# Fitting a minibinder to an aminopeptidase Ey-like protein

This site asks a binder to handle two kinds of surface at once. One is a helix with exposed leucine, alanine and tryptophan side chains, which offer little to polar partners. Around it lie histidines and charged residues, which are costly to bury without a hydrogen bond or an opposite charge.

The target is an aminopeptidase Ey-like protein from Schistocerca piceifrons, possibly just one domain of it: MANPNDPANWVDPDMKSVVYCEGVRQGGDEALNFLLQQYRNTSVISEMNEIVMAITCQSSHAAVRHVLQTTAGGTEGSIHQRHLPILLEGALRKHRGEAVAAAIEFLVDNPKVLLSQYIDKKTIRKLLTDVIRTTCDQHLLDKVSLLATSIGNQGLASAASSRHTSLVHCHALHHAASHWLQRWIQQRQHNAV

The starting design is a helical minibinder of 93 residues: GYVDMIEEQAKEVVDSIGDIEKNREAQVKLYMLSKKGLKDNGINADDLLDKLEKLQQKYIEMRMEGAHWKDLFAVLIAIFKVTEKIINLIEAN

Here is the predicted structure of the unmutated complex.
């Protein structure tokens, strides 16, 4: 998972989740299996929660999908259903990338999961709204729109529709930042002589 | 050297804007390179590193809350200006 030169020892606590996420992403299936073993062996609730959150950083769309499906189905040897909210919410908090796409697709294919005693619909709705507000990914927005229609949530459907018309804001940020950075680098190279 | 690596990482912070997860990771790498560059040159700039980290946290929070792109741009510029101060310290050494 981490190499001997792992920078986690010098990273501020608020940045640790991103560093652990990067380690899981690099470690593939081996890191996932190790985390599942640690999950089964710990009795510390906060450690269980951290392990479950780290699992959603798996870079494989298929692996994240598989973990969600086995957890929701109560499959022996997988994460307990009571931790499904942590998995699902953790994946949705990525707002982009393979984990958030897998989570949205999982919900589209398994809408009954939202009826689970463990799932807070309000929290999921808020997280989906946050995805809509931050993503520049048209395909992801299309999937959120499909999900919103499937569950009959007019607020989500309207938000996704409005975001389609405002994707230009995401491109505007990228364009402005790219332009500023090019000038900044040129200025520095001039001054560095 | 560290200056070149930090500049390249700033480009990655911009290039990853469309993916919040990659953008967050790019910000962490920018911080890590800045800290290592200062440490390996024997420079103590904990105040600048603390400011960089706080600005990065603010930027990510603003993205999660749906802040307007112009407001995000202003914070991103502030991040890069602190980064420039760090680069200048490394170059002067």
């Amino acid at each position: 998972m981490a190499n001997p030169n792992d920078p986690a020892n010098w990273v501020d606590p608020d940045m640790k989740s991103v560093v652990y996420c990067e380690g899981v992403r690099q470690g593939g299936d081996e890191a996932l299996n190790f985390l599942l073993q640690q999950y089964r062996n710990t009795s510390v609730i906060s450690e269980m929660n951290e392990i479950v959150m780290a699992i959603t950083c798996q870079s494989s769309h298929a692996a994240v999908r598989h973990v969600l499906q086995t957890t929701a189905g109560g499959t022996e040897g997988s994460i307990h259903q009571r931790h499904l909210p942590i998995l699902l919410e953790g994946a949705l908090r990525k707002h982009r990338g393979e984990a958030v796409a897998a989570a949205i697709e999982f919900l589209v294919d398994n809408p009954k999961v939202l009826l689970s005693q463990y799932i807070d619909k309000k929290t999921i709705r808020k997280l989906l709204t946050d995805v809509i507000r931050t993503t520049c990914d048209q395909h992801l927005l299309d999937k959120v729109s499909l999900l919103a229609t499937s569950i009959g949530n007019q607020g989500l459907a309207s938000a996704a529709s409005s975001r389609h018309t405002s994707l230009v804001h995401c491109h505007a940020l990228h364009h402005a930042a790219s332009h500023w950075l090019q000038r900044w680098i040129q200025q520095r190279q001039h001054n560095a002589v | 050297g560290y200056v070149d690596m930090i500049e390249e990482q700033a480009k990655e912070v911009v290039d990853s804007i469309g993916d919040i997860e990659k953008n967050r990771e790019a910000q962490v790498k920018l911080y890590m390179l800045s800290k290592k560059g200062l440490k390996d040159n024997g420079i103590n700039a904990d105040d600048l590193l603390d400011k960089l980290e706080k600005l990065q946290q603010k930027y990510i929070e603003m993205r999660m809350e749906g802040a307007h792109w112009k407001d995000l741009f202003a914070v991103l510029i502030a991040i890069f200006k602190v980064t420039e101060k760090i680069i200048n310290l490394i170059e002067a050494n």

All structures and binding effects here are computed, and none has been measured. Each trial modifies the running best and is compared with it.

## Trial 1

With K11->R/G66->N, this binder is predicted to grip the target about the same. Arginine in helix 1 lies against target L181 and I185 just as lysine did, so either long side chain seems able to cover them. N66, in a binder loop, only grazes target R133 and R163. The starting design remains the running best.

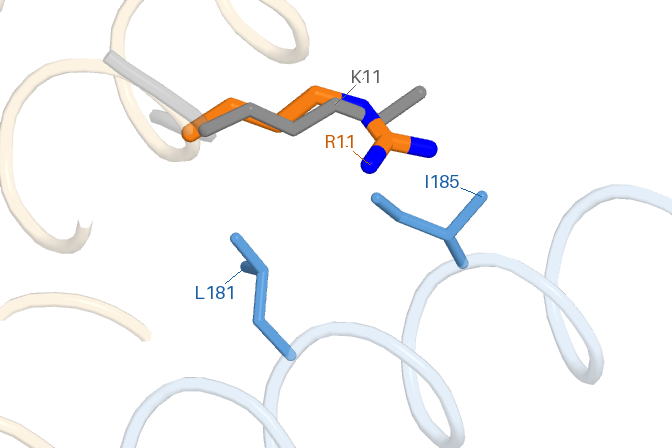
K11->R beside target L181 and I185, with the old side chain gray, the new one orange and target residues blue. These views use one predicted model apiece and draw its polar contacts as dashes; the description keeps to bonds found in a majority of the models.

## Trial 2

The V14->I/I20->L/V28->A variant's engagement with the target likely fades. Binder I14 touches the same target residues as valine, A177, S178 and L181. In helix 2, position 20 switches from target H95 to T134, and A28 picks up target V18. Hydrogen bonds to target R96 and H169 disappear elsewhere. These mild-looking replacements may disturb the fit, though none can be blamed individually, and they are dropped.

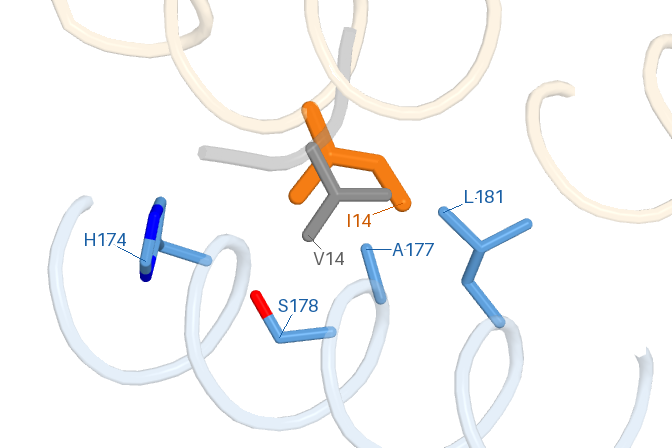
V14->I with target H174, A177, S178 and L181.

## Trial 3

After E7->L/M64->Y/I87->L, the predicted affinity for the target is higher. Binder position 7 gives up a salt bridge to target R188 and instead lays leucine against W184 and R188. L87 keeps isoleucine's contacts with that pair, binder F80 and T83 now reach W184, and Y64 has no stable partner. Better nonpolar coverage of the tryptophan is a plausible explanation, although the replacements are not tested separately. This becomes the running best.

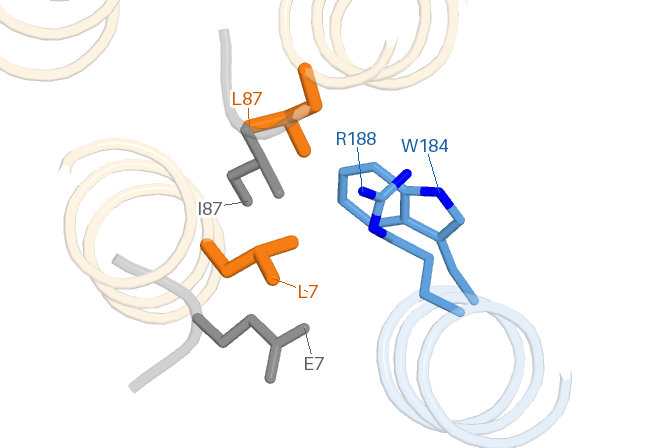
I87->L and E7->L around target W184 and R188.

## Trial 4

With V14->T/F73->W/T83->L, the binder's modelled grip is far worse. In helix 4, F73 spans target L173, A176, A177 and W180, whereas tryptophan reaches only L173 and A176. Binder T14 loses target S178 and brings a hydroxyl to a largely nonpolar spot, while L83 stays on W184. The bulkier ring, the added polarity or both may spoil the seating along the target helix. The variant is discarded.

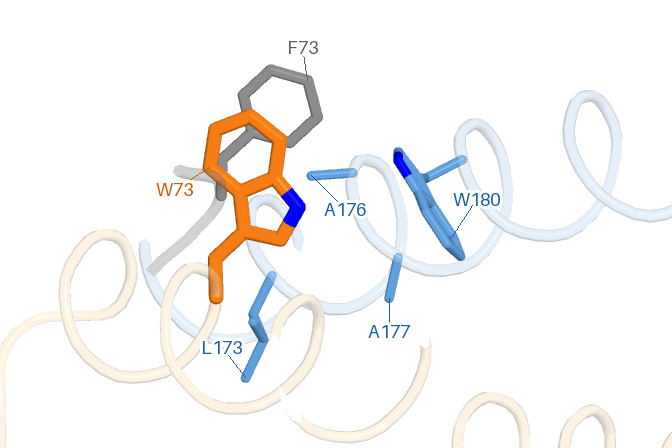
F73->W with target L173, A176, A177 and W180.

## Trial 5

The L87->K variant's predicted engagement with the target fades. Leucine in helix 4 rests on target W184 and R188, but lysine finds no lasting contact. The binder shifts, and its F73 and F80 come away from target W180 and W184 respectively. Putting a positive charge beside an arginine while removing a compact hydrophobic group is the likely cost. L87 stays.

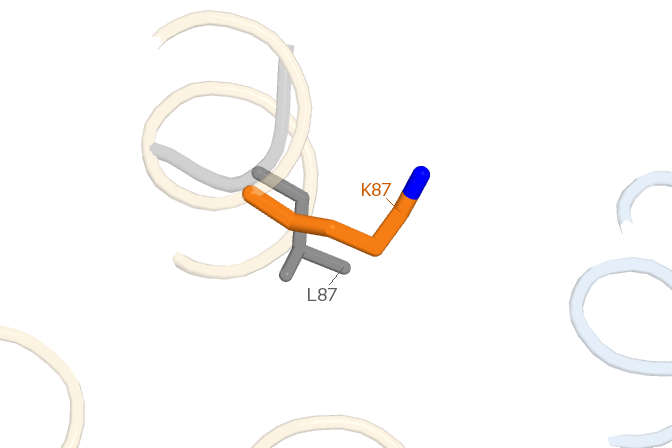
L87->K, with the old binder laid onto the new pose and no target residue near enough to draw.

## Trial 6

After E53->R, the computed affinity is higher. The glutamate in helix 3 has no regular partner, whereas arginine forms salt bridges with target D12 and D14. Binder R24 also pairs with D14, and binder E25 settles against target V18. This lone charge reversal suggests that the acidic patch rewards a positive neighbor. R53 joins the running best.

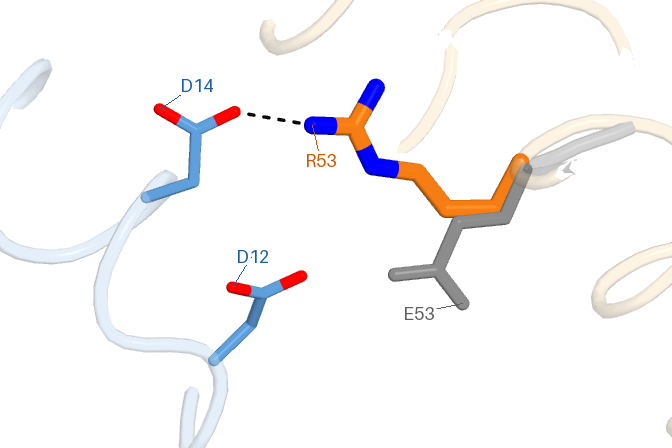
E53->R with target D12 and D14.

## Trial 7

With L7->F/A10->D, this binder is expected to grip the target far worse. In helix 1, L7 sits on target W184 and R188, and A10 lightly brushes L181 and W184. Neither new residue holds a contact, and the pose moves. The ring may be too large, or the aspartate too costly to strip of water beside hydrophobic residues. Neither is kept.

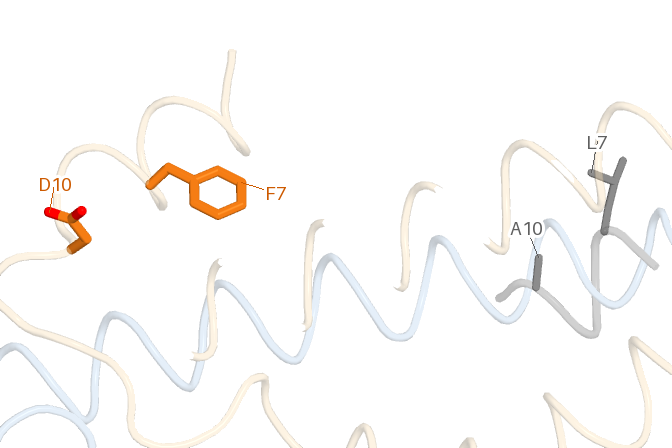
L7->F/A10->D, with the old binder laid onto the new pose and no target residue in drawing range.

## Trial 8

The E21->K variant's engagement likely weakens. Binder E21, in helix 2, lies against target K94 and H95, in a loop that also carries R96. Lysine loses those contacts, the binder repositions, and its D19 no longer hydrogen-bonds to the backbone of target G97. Repulsion from this basic loop is a reasonable inference. The running best keeps E21.

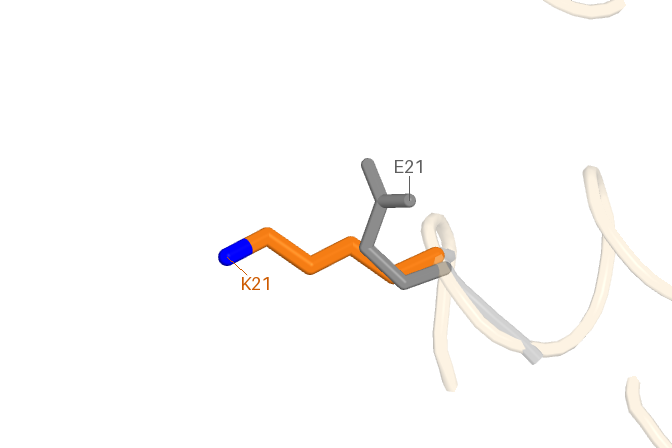
E21->K, with the old binder laid onto the new pose and no target residue close enough to show.

## Trial 9

After G18->E/Q57->K, the predicted affinity rises. Glycine in the binder's loop hardly reaches target C136, but glutamate fits against C136 and H174 and hydrogen-bonds to H171 and H174. In helix 3, K57 forms a salt bridge with target D12 where glutamine had no consistent contact. Both put an idle position to work, so either or both could supply the gain. The pair enters the running best.

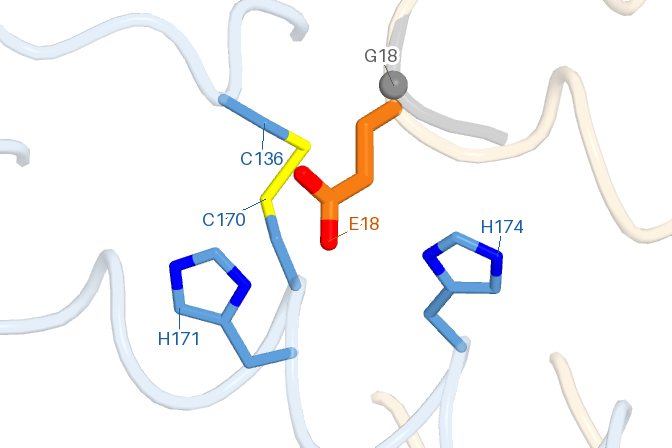
G18->E among target C136, C170, H171 and H174.

## Trial 10

With V3->I/E25->R/I77->V, the predicted grip is far worse. Binder E25 forms salt bridges with target R25 and R96, despite lying near target E22. Arginine keeps the contact with target V18 but loses those bridges and faces the like charge of the target's R25. That reversal is the leading suspect, since binder position 3 still only skims R188 and V77 still meets W180. The running best is unchanged.

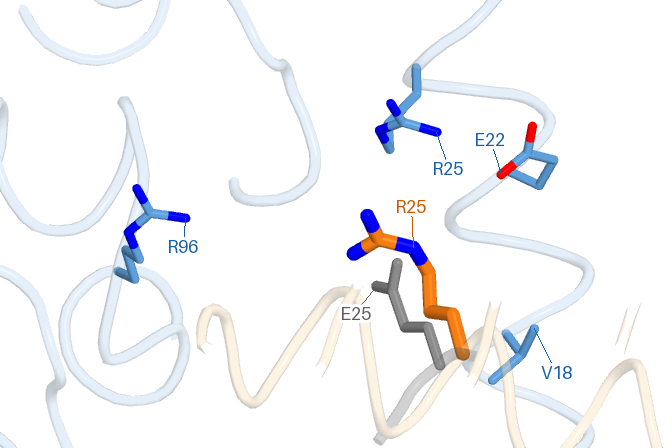
E25->R with target V18, E22, R25 and R96.

## Trial 11

The L72->Q variant's modelled engagement fades. Both side chains reach from helix 4 to target L173, so the contacts alone say little. An amide is probably a poorer partner for leucine than another leucine is, and it may also weaken the binder's own packing. L72 is retained.

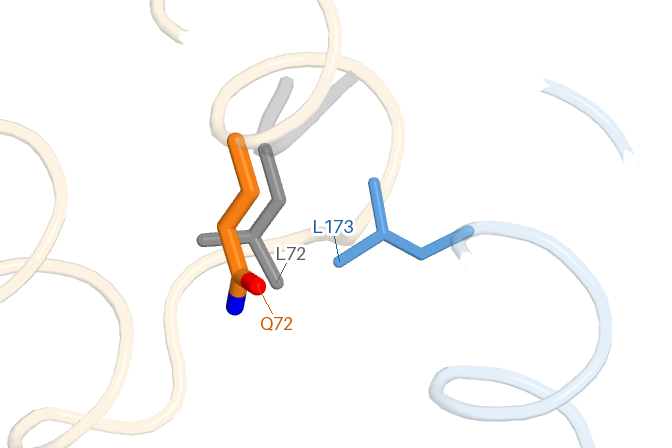
L72->Q next to target L173.

## Trial 12

After I20->Q/W69->L/F73->N, the expected affinity is much lower. Binder W69 covers target H169, A172, L173 and A176, while leucine keeps only A172 and L173. N73 makes just glancing contact with the helix and leaves W180 altogether. Binder Q20 stays on target T134. Shrinking both aromatics, and making one position polar, probably removes too much hydrophobic coverage. All are dropped.

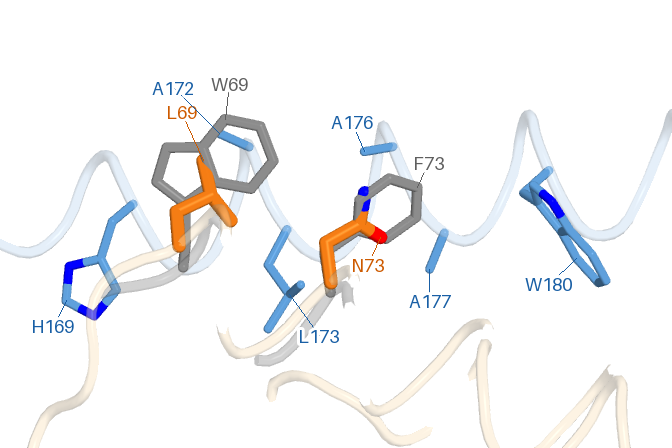
W69->L/F73->N along target H169, A172, L173, A176, A177 and W180.

## Trial 13

With E21->V/Y64->D, the binder's computed grip is far worse. Binder E21 lies along target K94, H95 and R96, but valine scarcely reaches K94. Binder Y64 by now rests on target D130 and T134, and aspartate only grazes D130, an acid like itself. The pose shifts, and hydrogen bonds to target H174 and G97 are lost. Poorer charge matching at either position could be responsible, and neither replacement is kept.

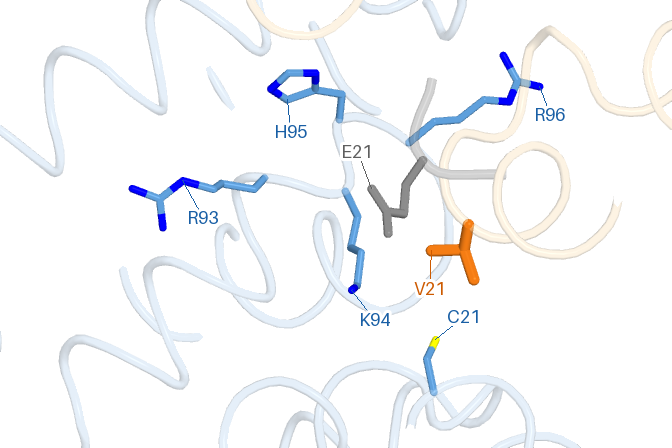
E21->V with target C21, R93, K94, H95 and R96.

## Trial 14

The I17->Q/E18->M variant's engagement with the target likely remains steady. In the binder's loop, Q17 keeps target H174 but lets go of L173. M18 gives up glutamate's hydrogen bonds and nestles against target C136, C170, H171 and H174. Broader packing may compensate, which would mean those hydrogen bonds are replaceable. The running best keeps I17 and E18.

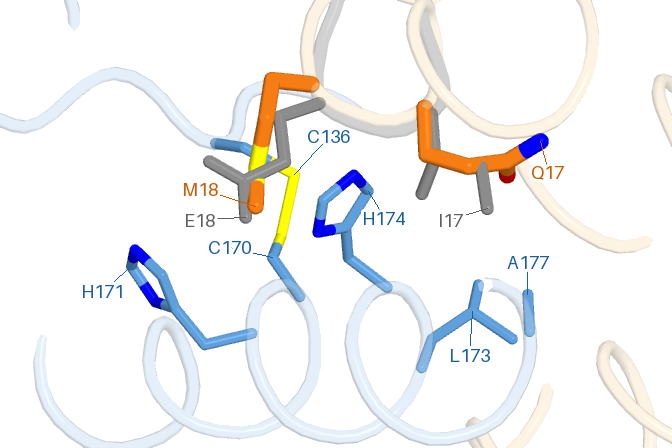
E18->M/I17->Q with target C136, C170, H171, L173, H174 and A177.

## Trial 15

After R24->F, the predicted affinity is much lower. Binder R24, in helix 2, forms a salt bridge with target D14, and phenylalanine finds nothing to hold in its place. Binder R53 loses its own bridge to D14 too. This single replacement suggests that R24 anchors a wider charged network, so the arginine stays.

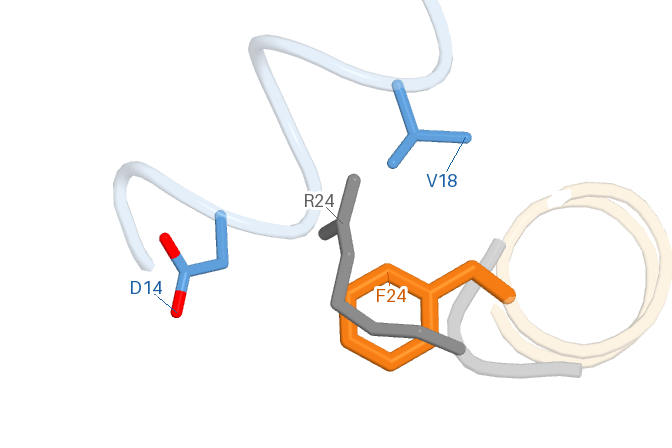
R24->F near target D14 and V18.

## Trial 16

With E18->P/L87->M/N88->D, this binder is predicted to grip worse. Binder P18 touches only target H174, losing C136 and the hydrogen bonds. M87 keeps target W184 and R188, and D88 turns a hydrogen bond with R188 into a salt bridge. Proline is the likeliest cause, since it offers neither glutamate's bonding nor methionine's reach, but it is not isolated. The variant is set aside.

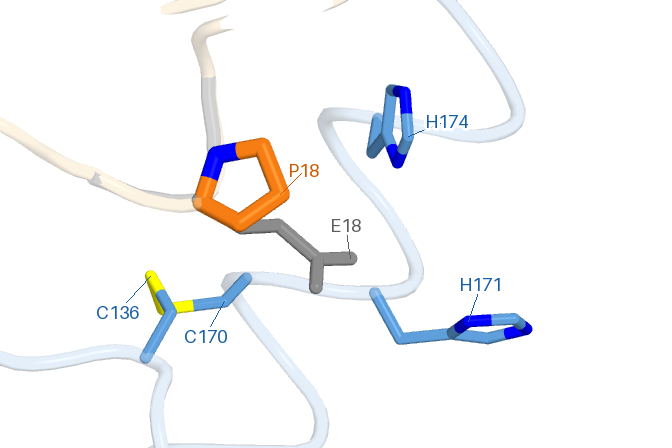
E18->P with target C136, C170, H171 and H174.

## Trial 17

The D15->H/D19->S variant's predicted engagement fades sharply. Beforehand, binder D15 just brushes target H174, and binder D19 hydrogen-bonds to the backbone of target G97. The variant cannot be placed reliably on the target, so there are no new contacts to interpret. Losing acidic groups near a basic, histidine-rich region may matter, but that is conjecture. Both aspartates stay.

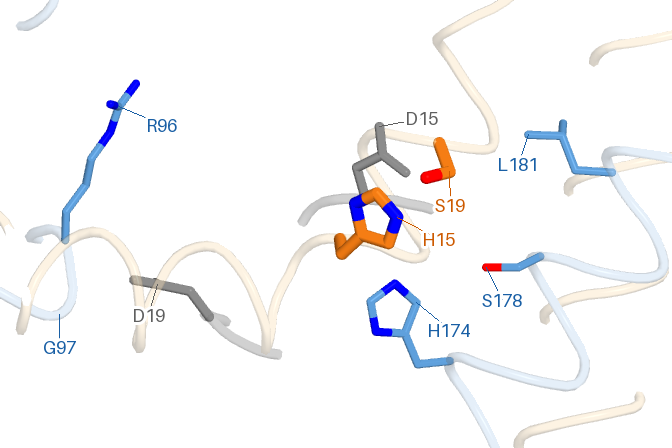
D19->S/D15->H, with the variant laid onto the earlier pose beside target R96, G97, H174, S178 and L181.

## Trial 18

After F73->I, the computed affinity is about the same. Isoleucine in helix 4 keeps target L173, A176 and A177 but loses W180. Neither an aromatic ring nor that tryptophan contact appears essential here, provided a hydrophobic side chain covers the rest. The running best retains F73.

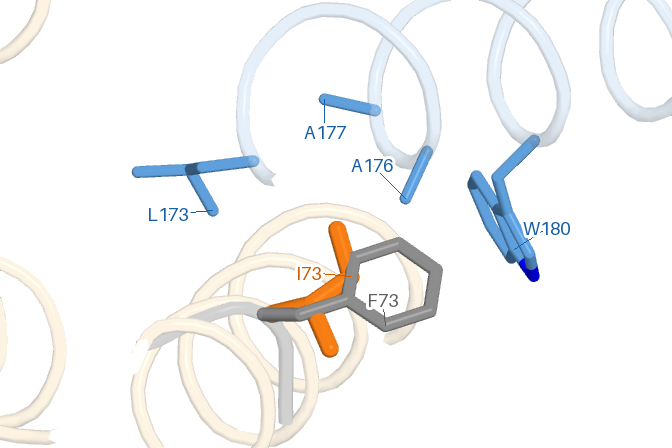
F73->I with target L173, A176, A177 and W180.

## What the predictions favor

The best design overall comes from trial 9 and carries E7->L/G18->E/E53->R/Q57->K/M64->Y/I87->L. It is predicted to bind far better than the starting design, and its interface is modelled with confidence.

Final sequence: GYVDMILEQAKEVVDSIEDIEKNREAQVKLYMLSKKGLKDNGINADDLLDKLRKLQKKYIEMRYEGAHWKDLFAVLIAIFKVTEKILNLIEAN

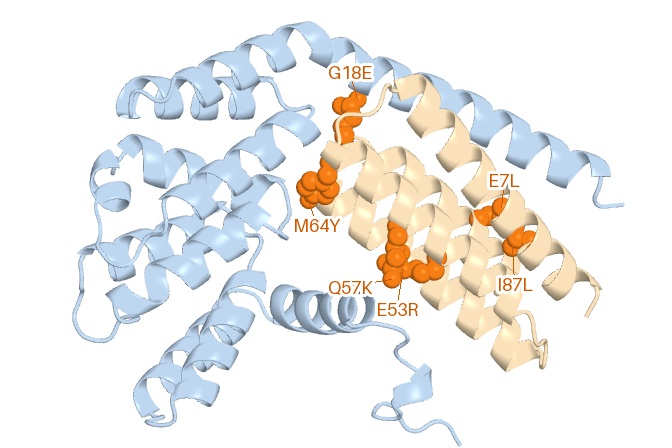
The whole final complex, with the target pale blue, the binder pale orange and side chains that differ from the start as orange spheres.

Along the target helix from L173 to W184, the predictions favor well-fitted hydrophobic side chains: binder L7, V14, W69, L72, F73, F80 and L87. Position 73 also accepts isoleucine. Glutamine at 72 and lysine at 87 each hurt alone, and larger rings at 7 and 73 appear only in variants that fare badly.

Elsewhere, they favor matched charges. Target D12 and D14 want positive partners at binder 24, 53 and 57, with the clearest evidence for R24 and R53. The basic surface around target R25, K94 and R96 suits glutamates at binder 21 and 25. At binder 18, a long side chain, glutamate or methionine, appears to suit the niche by target C136, H171 and H174.

The changes to avoid are positive charges facing that basic surface, removal of binder R24, and polar groups within the hydrophobic strip. Proline at binder 18 and loss of binder D15 and D19 also look risky, though both are seen only in combined replacements.